# A nanobody against a Pseudonocardia STAS domain-containing protein

The target was a STAS domain-containing protein from Pseudonocardia: MEEARPVHPPEPVTSSAREYSRDGLAEMLAVRPAPGLALLMLFGEIDLTGSADVGAWVEGQEADRVVLDLSDVGFVAARAARRLAEAQQTLRRRGSVVRVVVSGNPVLSRVLRLVGSFDLYDSVAAACR

The starting nanobody binder, numbered sequentially like the target, was: QVQLVESGGGSAQPGGSLRLSCAVSGSLIDLLDIGWFRQAPGKQRELVARINALLDETNYADSVKGRFTISRDNGWNTVYLQSNSLKPEDSAVYYCNVAKVNRRRRGVEEYWGQGTQVTVSS

In silico complex, binder last:
Amino acid sequence: MEEARPVHPPEPVTSSAREYSRDGLAEMLAVRPAPGLALLMLFGEIDLTGSADVGAWVEGQEADRVVLDLSDVGFVAARAARRLAEAQQTLRRRGSVVRVVVSGNPVLSRVLRLVGSFDLYDSVAAACR
Amino acid sequence: QVQLVESGGGSAQPGGSLRLSCAVSGSLIDLLDIGWFRQAPGKQRELVARINALLDETNYADSVKGRFTISRDNGWNTVYLQSNSLKPEDSAVYYCNVAKVNRRRRGVEEYWGQGTQVTVSS
């Protein structure tokens, strides 16, 4: 019996469009689970070197709802957190609702609260609904 | 990984019904959606119906709205497509599909079943 294997099917037959990048120690994946919804997943660490490019990538995303998922981010420098706050402001000026997922990371949650007015969620599903 | 096995296909007369089942096994951590696609000879594969796991919402192709219903059990072990008021243009191979995020590989993975044939006589 042939096994089903992971496949990247031709678009648009999938439920998601994606964009992958890497800058410094950070990796970035955009997923569009529904019309008007962008799920922006960040991985690794967002240090001083990568903060401008990560911020530009985030603020360049266009959707009615933007969910920034930091669940797999281990560290965010204060300058990077401020850059994310700026990206959030830019998206909000364009009319986007911006929500941020921080799961099980109280240090990151505190940094984000000190830096900006982020709307923080415990899970991707909660942030997407 | 994820394995998908479709069943319930077969022949129907116009106006008839079939219930397709997709048995799902493997890890569904970070599931984005599960759905049904179909492909008729000479045509491209098209979405029929899907359940969006993040929004807990269903979506249907315009051509099947009101006639087909997608559903699942509580554990996502089986996904169903109840296909009513069948038409000859519904004849196709029907495939189950899972899309999920793999956080370690940092990408979207999709899995497909082998398909089940639906034939609606003209």
């Amino acid at each position: 019996m042939e096994e089903a294997r992971p496949v990247h099917p031709p678009e648009p037959v999938t439920s998601s469009a994606r964009e992958y990048s890497r800058d410094g120690l950070a990796e970035m994946l955009a997923v569009r689970p529904a019309p008007g919804l962008a799920l922006l997943m960040l991985f690794g660490e967002i240090d001083l070197t990568g903060s401008a490019d990560v911020g530009a990538w985030v603020e360049g995303q266009e959707a009615d709802r933007v969910v920034l998922d930091l669940s797999d981010v281990g560290f965010v420098a204060a300058r990077a957190a401020r850059r994310l706050a700026e990206a959030q402001q830019t998206l909000r000026r364009r009319g986007s609702v911006v929500r941020v997922v921080v799961s099980g990371n109280p240090v990151l949650s505190r940094v984000l609260r000190l830096v900006g007015s982020f709307d923080l969620y415990d899970s991707v599903a909660a942030a997407c609904r | 990984q994820v394995q998908l096995v479709e069943s319930g296909g077969g022949s129907a007369q116009p106006g008839g019904s079939l219930r397709l089942s997709c048995a799902v096994s493997g890890s569904l951590i970070d599931l984005l959606d599960i759905g049904w696609f179909r492909q008729a000879p000479g045509k491209q594969r098209e979405l029929v119906a899907r359940i969006n796991a993040l929004l807990d919402e269903t979506n249907y192709a315009d051509s099947v709205k009101g006639r087909f219903t997608i559903s699942r059990d509580n554990g996502w072990n089986t996904v169903y497509l109840q296909s009513n008021s069948l038409k000859p243009e519904d004849s196709a191979v029907y495939y189950c599909n899972v899309a999920k995020v793999n956080r370690r590989r940092r990408g979207v993975e999709e899995y497909w079943g082998q398909g089940t044939q639906v034939t609606v006589s003209s």

All structures and binding changes described here were predicted computationally, not observed.

## CDR3 and CDR2 at the target's strands and helix

Trial 1 made R106V/G107R in CDR3. Binder Arg106 had touched target Phe43 and formed a salt bridge with Glu27, but lay near the target's positive Arg22. Gly107 had grazed target Arg18 and Leu29. The pair was predicted to be advantageous and entered the parent sequence, the best design so far. In a shifted pose, Val106 met target Tyr20, Glu27 and Phe43, while binder Glu110 gained a salt bridge to target Arg18. Relief of charge repulsion may have helped, although neither edit was tested alone.

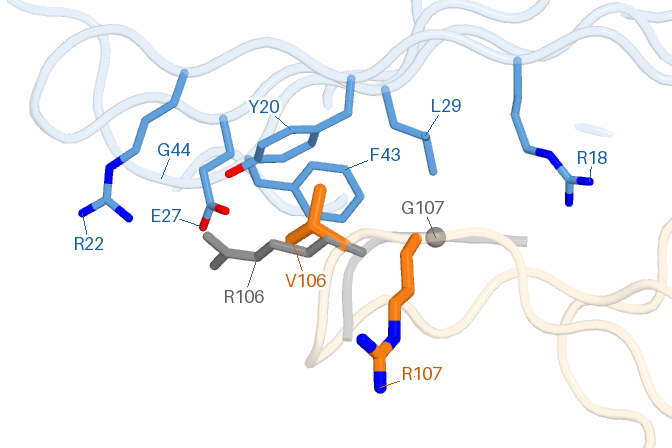
R106V/G107R, with old side chains in gray, new ones in orange, and target residues including Tyr20, Arg22, Glu27 and Phe43 in blue. Throughout, dashed lines are the polar contacts of just the one model drawn; a bond that most other predictions lack is treated as absent in the text.

Trial 2 tried L54Y/V106P. Leu54 in CDR2 had touched target Pro33 and Val124, and Val106 had touched target Tyr20, Glu27 and Phe43. The design scored below the parent sequence. Tyr54 added target Leu39 and Cys128, whereas Pro106 lost Tyr20. Either the bulky ring or proline's backbone constraint could have been responsible.

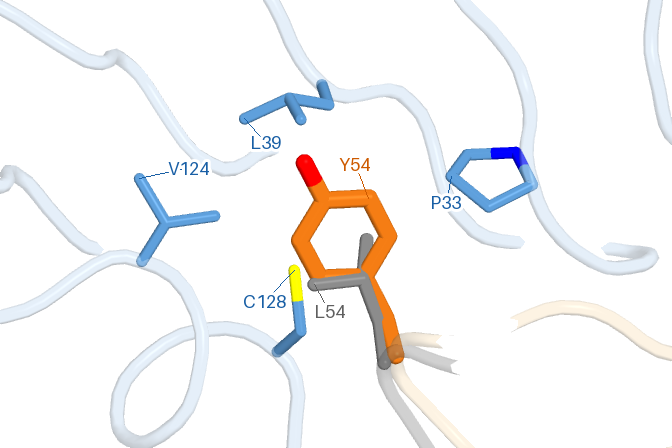
L54Y beside target Pro33, Leu39, Val124 and Cys128.

Trial 3, L55M/V106L, changed a CDR2 leucine resting against target Cys128 and the valine beside target Tyr20, Glu27 and Phe43. It was predicted to be severely damaging. The binder could not be placed reliably, leaving the cause unresolved.

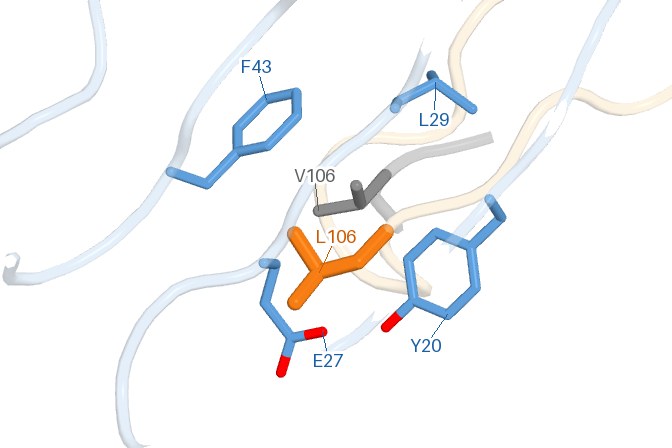
V106L with target Tyr20, Glu27, Leu29 and Phe43.

## CDR3 near target Asp69, Asp72 and Met41

Trial 4, R103A, removed a binder arginine that lay against target Phe43 and formed salt bridges with Asp69 and Asp72. It scored far below the parent sequence. No dependable pose emerged, plausibly because alanine had neither the reach nor the charge for this acidic patch.

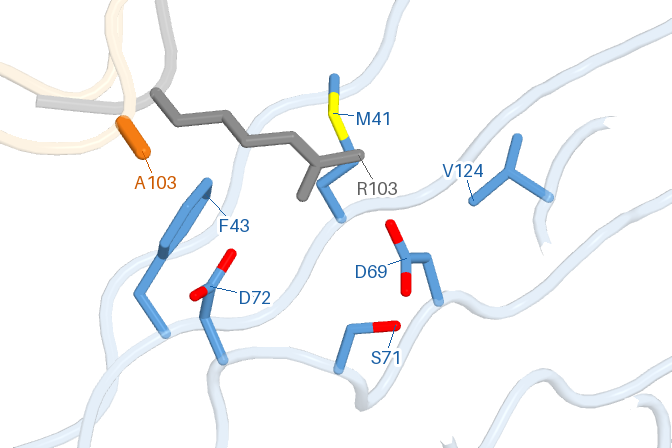
R103A with target Phe43, Asp69 and Asp72.

Trial 5 replaced the same salt-bridging arginine through R103P. The predicted damage was large, and the binding geometry was again uncertain. Proline could not pair with the aspartates and may also have distorted the loop.

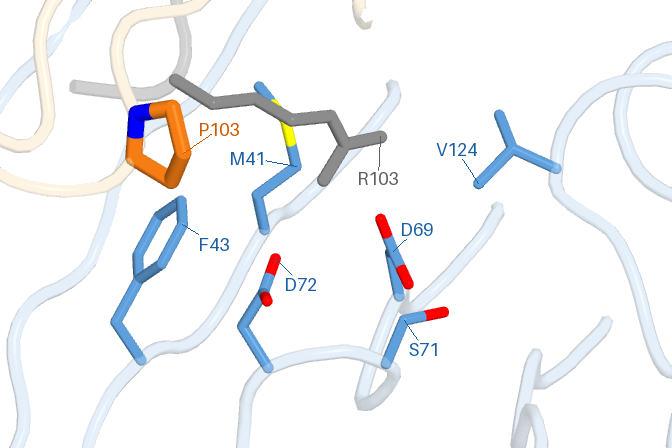
R103P near target Phe43, Asp69 and Asp72.

Trial 6 made V101I, where the binder's valine had touched target Met41. The modelled interaction got stronger, and the edit was kept. Ile101 had the same partner, and a few contacts elsewhere disappeared. Its extra carbon may have filled the nonpolar space beside Met41 more snugly.

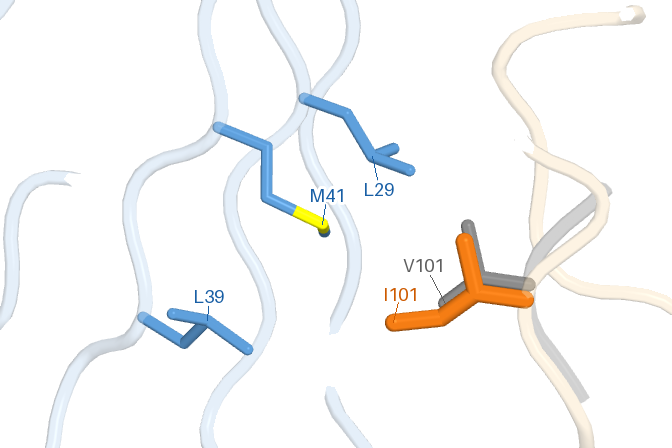
V101I facing target Leu29, Leu39 and Met41.

## CDR1 and CDR3 across the target's strands

Trial 7, L32Q, altered a CDR1 leucine that sat against target Val31. It scored far below the parent sequence. The pose moved and Gln32 only brushed Val31, suggesting that a polar amide was a poor substitute at this hydrophobic contact.

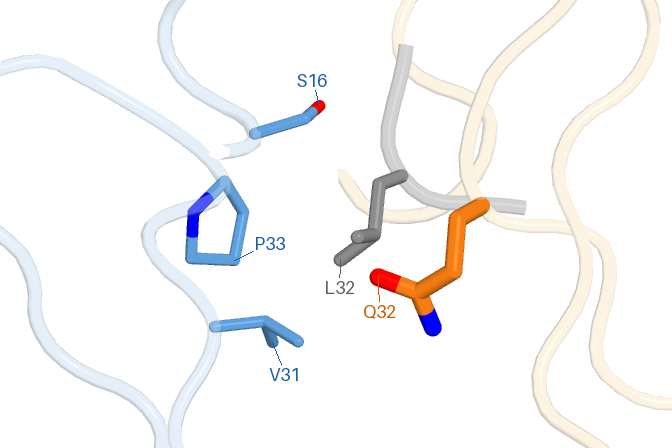
L32Q with target Ser16, Val31 and Pro33.

Trial 8 made V108L in CDR3, where valine had leaned on target Arg18. The modelled interaction got much weaker. Leu108 still met Arg18, but the binder shifted, losing Arg50's hydrogen bond to the target Pro33 backbone and Leu54's contact with target Cys128. The longer side chain may have displaced the binder.

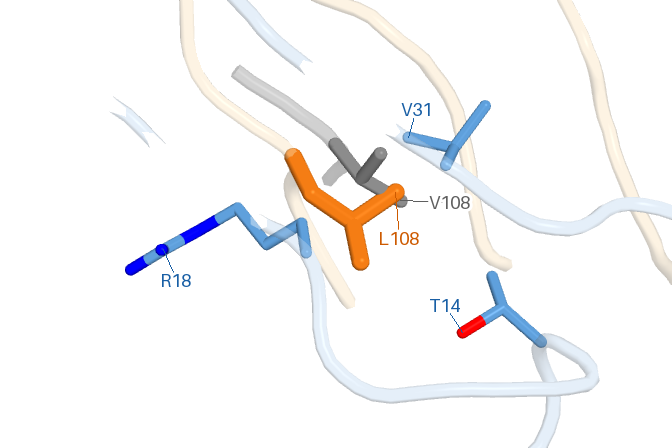
V108L beside target Thr14, Arg18 and Val31.

Trial 9 introduced N97Y/R103H in CDR3. Asn97 had no consistent partner, while Arg103 had engaged target Phe43, Asp69 and Asp72. The combination was predicted to be highly damaging. Tyr97 reached target Pro12 in a shifted pose, and His103 kept Phe43 and hydrogen-bonded to Asp72. The salt bridges were lost with the shorter, mostly neutral histidine, a likely cause, although Tyr97 may have contributed.

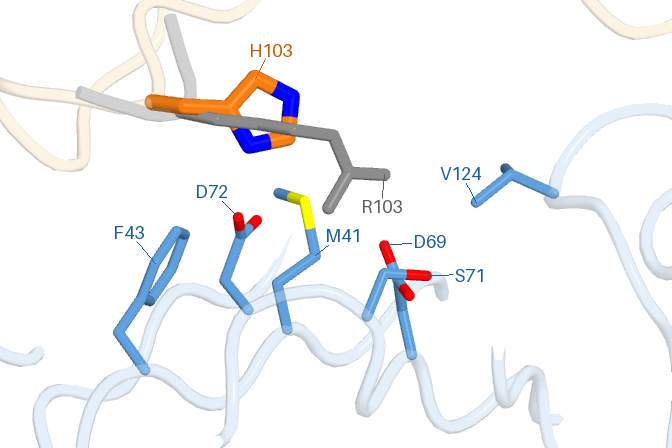
R103H with target Phe43, Asp69 and Asp72.

Trial 10, V108I, returned to the binder valine beside target Arg18. It scored below the parent sequence. Ile108 touched both Arg18 and Val31 on the target, but binder Arg50 again lost its hydrogen bond. As with leucine, anything larger than valine seemed hard to accommodate.

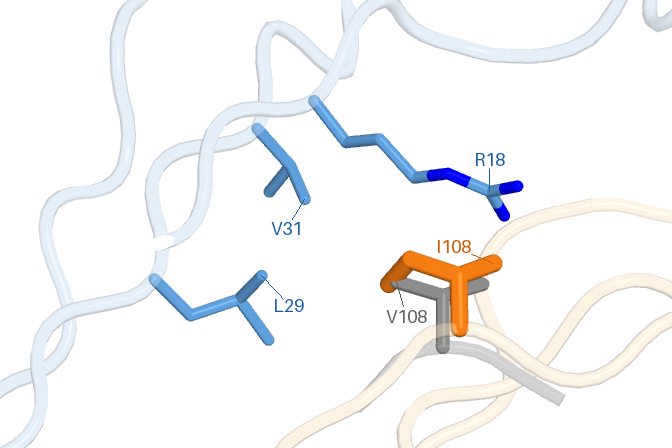
V108I near target Arg18, Leu29 and Val31.

Trial 11 combined D33H/R103N. Asp33 in CDR1 had hydrogen-bonded to target Ser15 and Ser16, and Arg103 had paired with the target's two aspartates. The design scored far below the parent sequence and gave no trustworthy pose. This fitted the other losses of Arg103, but left the effect of His33 unknown.

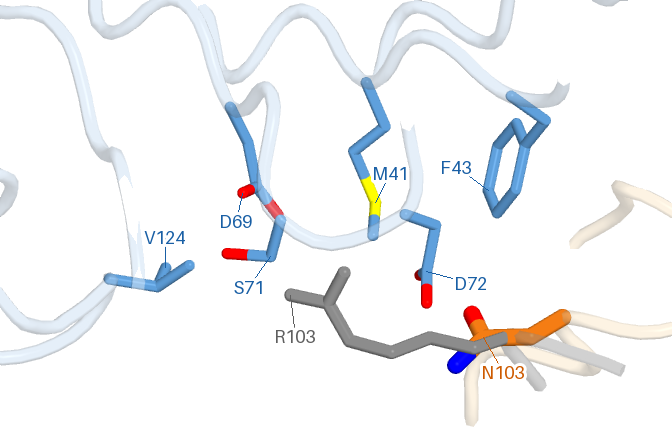
R103N beside target Phe43, Asp69 and Asp72.

## The CDRs around target Pro33, Val13 and Met41

Trial 12 made L54F/R107H. Binder Leu54 had touched target Pro33 and Cys128, while Arg107 had skimmed target Leu29. The modelled interaction became much weaker. The pose shifted, Phe54 added target Leu39 and Val124, and His107 remained peripheral. The ring may have fitted poorly, though this trial could not separate the edits.

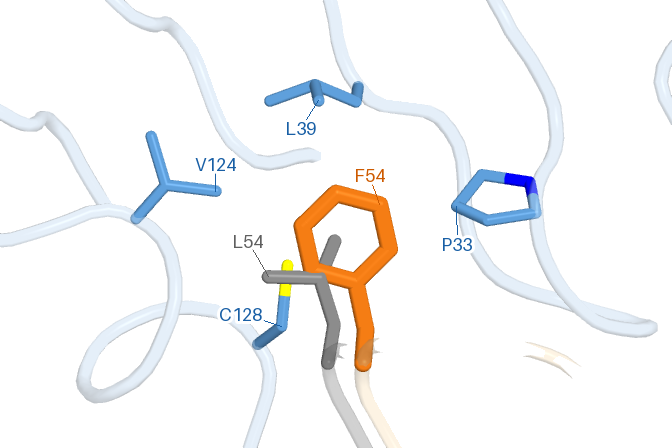
L54F among target Pro33, Leu39, Val124 and Cys128.

Trial 13, N97G, removed a CDR3 side chain with no lasting target contact. It was predicted to be tolerated, with little change, and was not adopted. Gly97 hardly reached target Val13, and the binder shifted, trading contacts elsewhere. The asparagine had apparently contributed little.

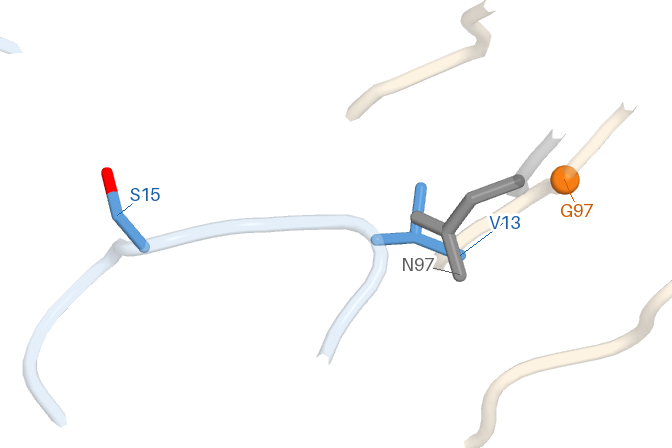
N97G near target Val13 and Ser15.

Trial 14 tried I101M at the binder's contact with target Met41. It was predicted to be very damaging. Met101 retained that partner, but binder Val106 and Glu110 lost close packing with target Glu27 and Arg18, respectively. A compact, branched side chain may have braced CDR3 better than flexible methionine.

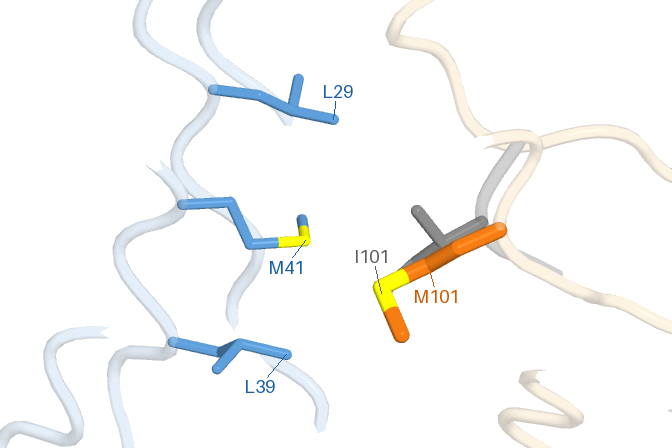
I101M with target Leu29, Leu39 and Met41.

Trial 15, N52G, changed a CDR2 asparagine in marginal contact with target Pro33 and Ala34. It scored about level with the parent sequence, which was retained. Gly52 had no regular partner, and binder Glu57 met Ala34 in a shifted pose, perhaps offsetting losses elsewhere.

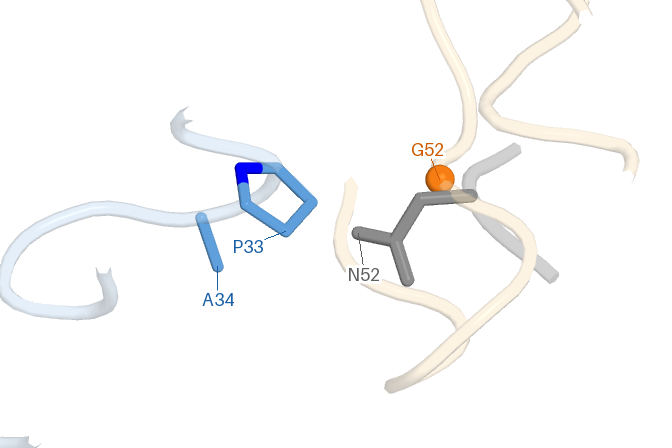
N52G beside target Pro33 and Ala34.

Trial 16 made D33F in CDR1, replacing the aspartate that hydrogen-bonded to target Ser15 and Ser16. It scored above the parent sequence and was carried forward. The pose adjusted, with Phe33 lying against target Thr14 and Pro33, and binder Leu54 reaching target Ala125. Nonpolar packing may have been worth more than hydrogen bonds from a charged group that is costly to remove from water.

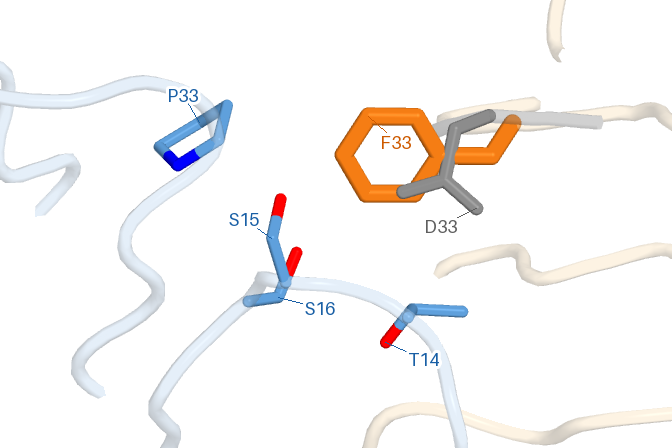
D33F with target Thr14, Ser15, Ser16 and Pro33.

## CDR2 at the target's helix and CDR3 at target Arg18

Trial 17 tested L54F alone. Binder Leu54 had nestled among target Pro33, Val124, Ala125 and Cys128, with its backbone hydrogen-bonded to Arg129. The modelled interaction got far weaker. Phe54 gained target Leu39 but lost Ala125 and the hydrogen bond. Consistent with the earlier aromatic variants, a ring probably kept CDR2 from seating well against the helix.

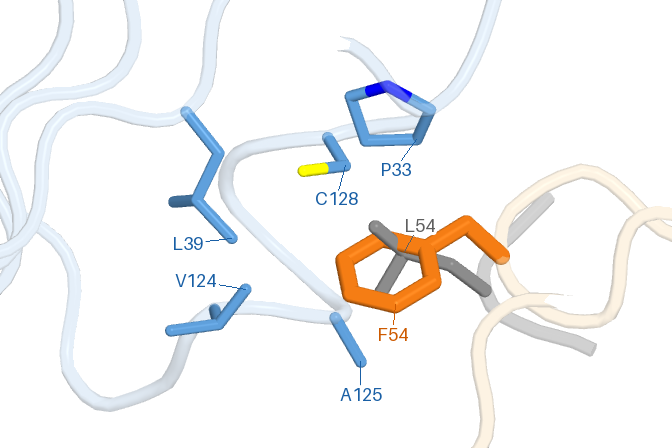
L54F with target Pro33, Leu39, Val124, Ala125 and Cys128.

Trial 18, E110Q, neutralized a CDR3 glutamate that touched target Pro12 and formed a salt bridge with Arg18. It was predicted to be tolerated, without clear gain, and was not kept. Gln110 made no persistent target contact, so the salt bridge probably added little, perhaps because water competed for both charges.

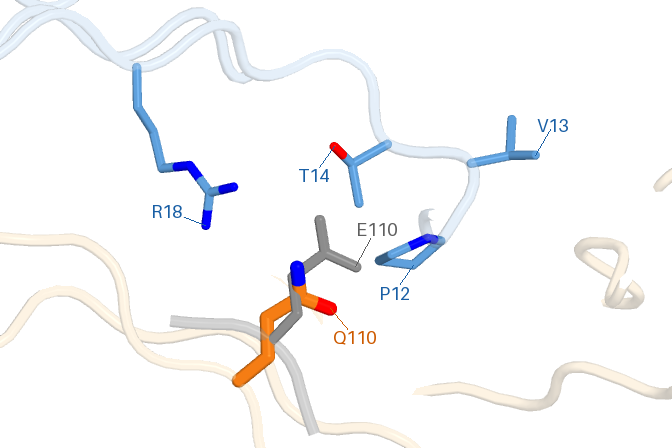
E110Q near target Pro12, Val13, Thr14 and Arg18.

## The whole interface

The best design came from trial 16, carried D33F/V101I/R106V/G107R and scored far above the starting nanobody, with a confidently predicted interface. Its sequence was: QVQLVESGGGSAQPGGSLRLSCAVSGSLIDLLFIGWFRQAPGKQRELVARINALLDETNYADSVKGRFTISRDNGWNTVYLQSNSLKPEDSAVYYCNVAKINRRRVRVEEYWGQGTQVTVSS

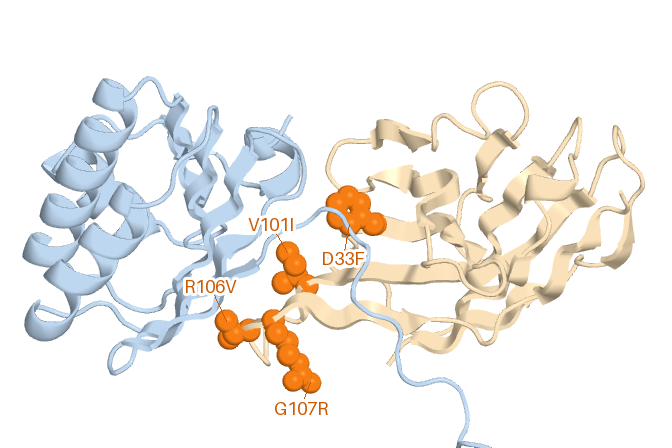
The final complex, with the target in pale blue, the binder in pale orange and side chains that differ from the start as orange spheres.

The predictions favored a largely hydrophobic binder surface with a charged anchor, Arg103, paired with target Asp69 and Asp72. Every design lacking that arginine fared much worse. Elsewhere in CDR3, they favored isoleucine at 101 against target Met41 and a small valine at 108 against target Arg18 and Val31. Valine at 106 beside target Tyr20 and Phe43 was also favored, though only as a pair with Arg107.

In CDR1, the preferred residues were nonpolar Leu32 near target Val31 and aromatic Phe33 against target Thr14 and Pro33. In CDR2, Leu54 suited the target's helix, alongside Leu55, whose role was never isolated. The binder's Asn52, Asn97 and Glu110 each accepted a substitution with little effect.

The predictions argued against aromatic rings at binder position 54, glutamine at 32, methionine at 101 and larger side chains at 108. At these positions, shape and chemical fit appeared to matter more than touching additional target residues.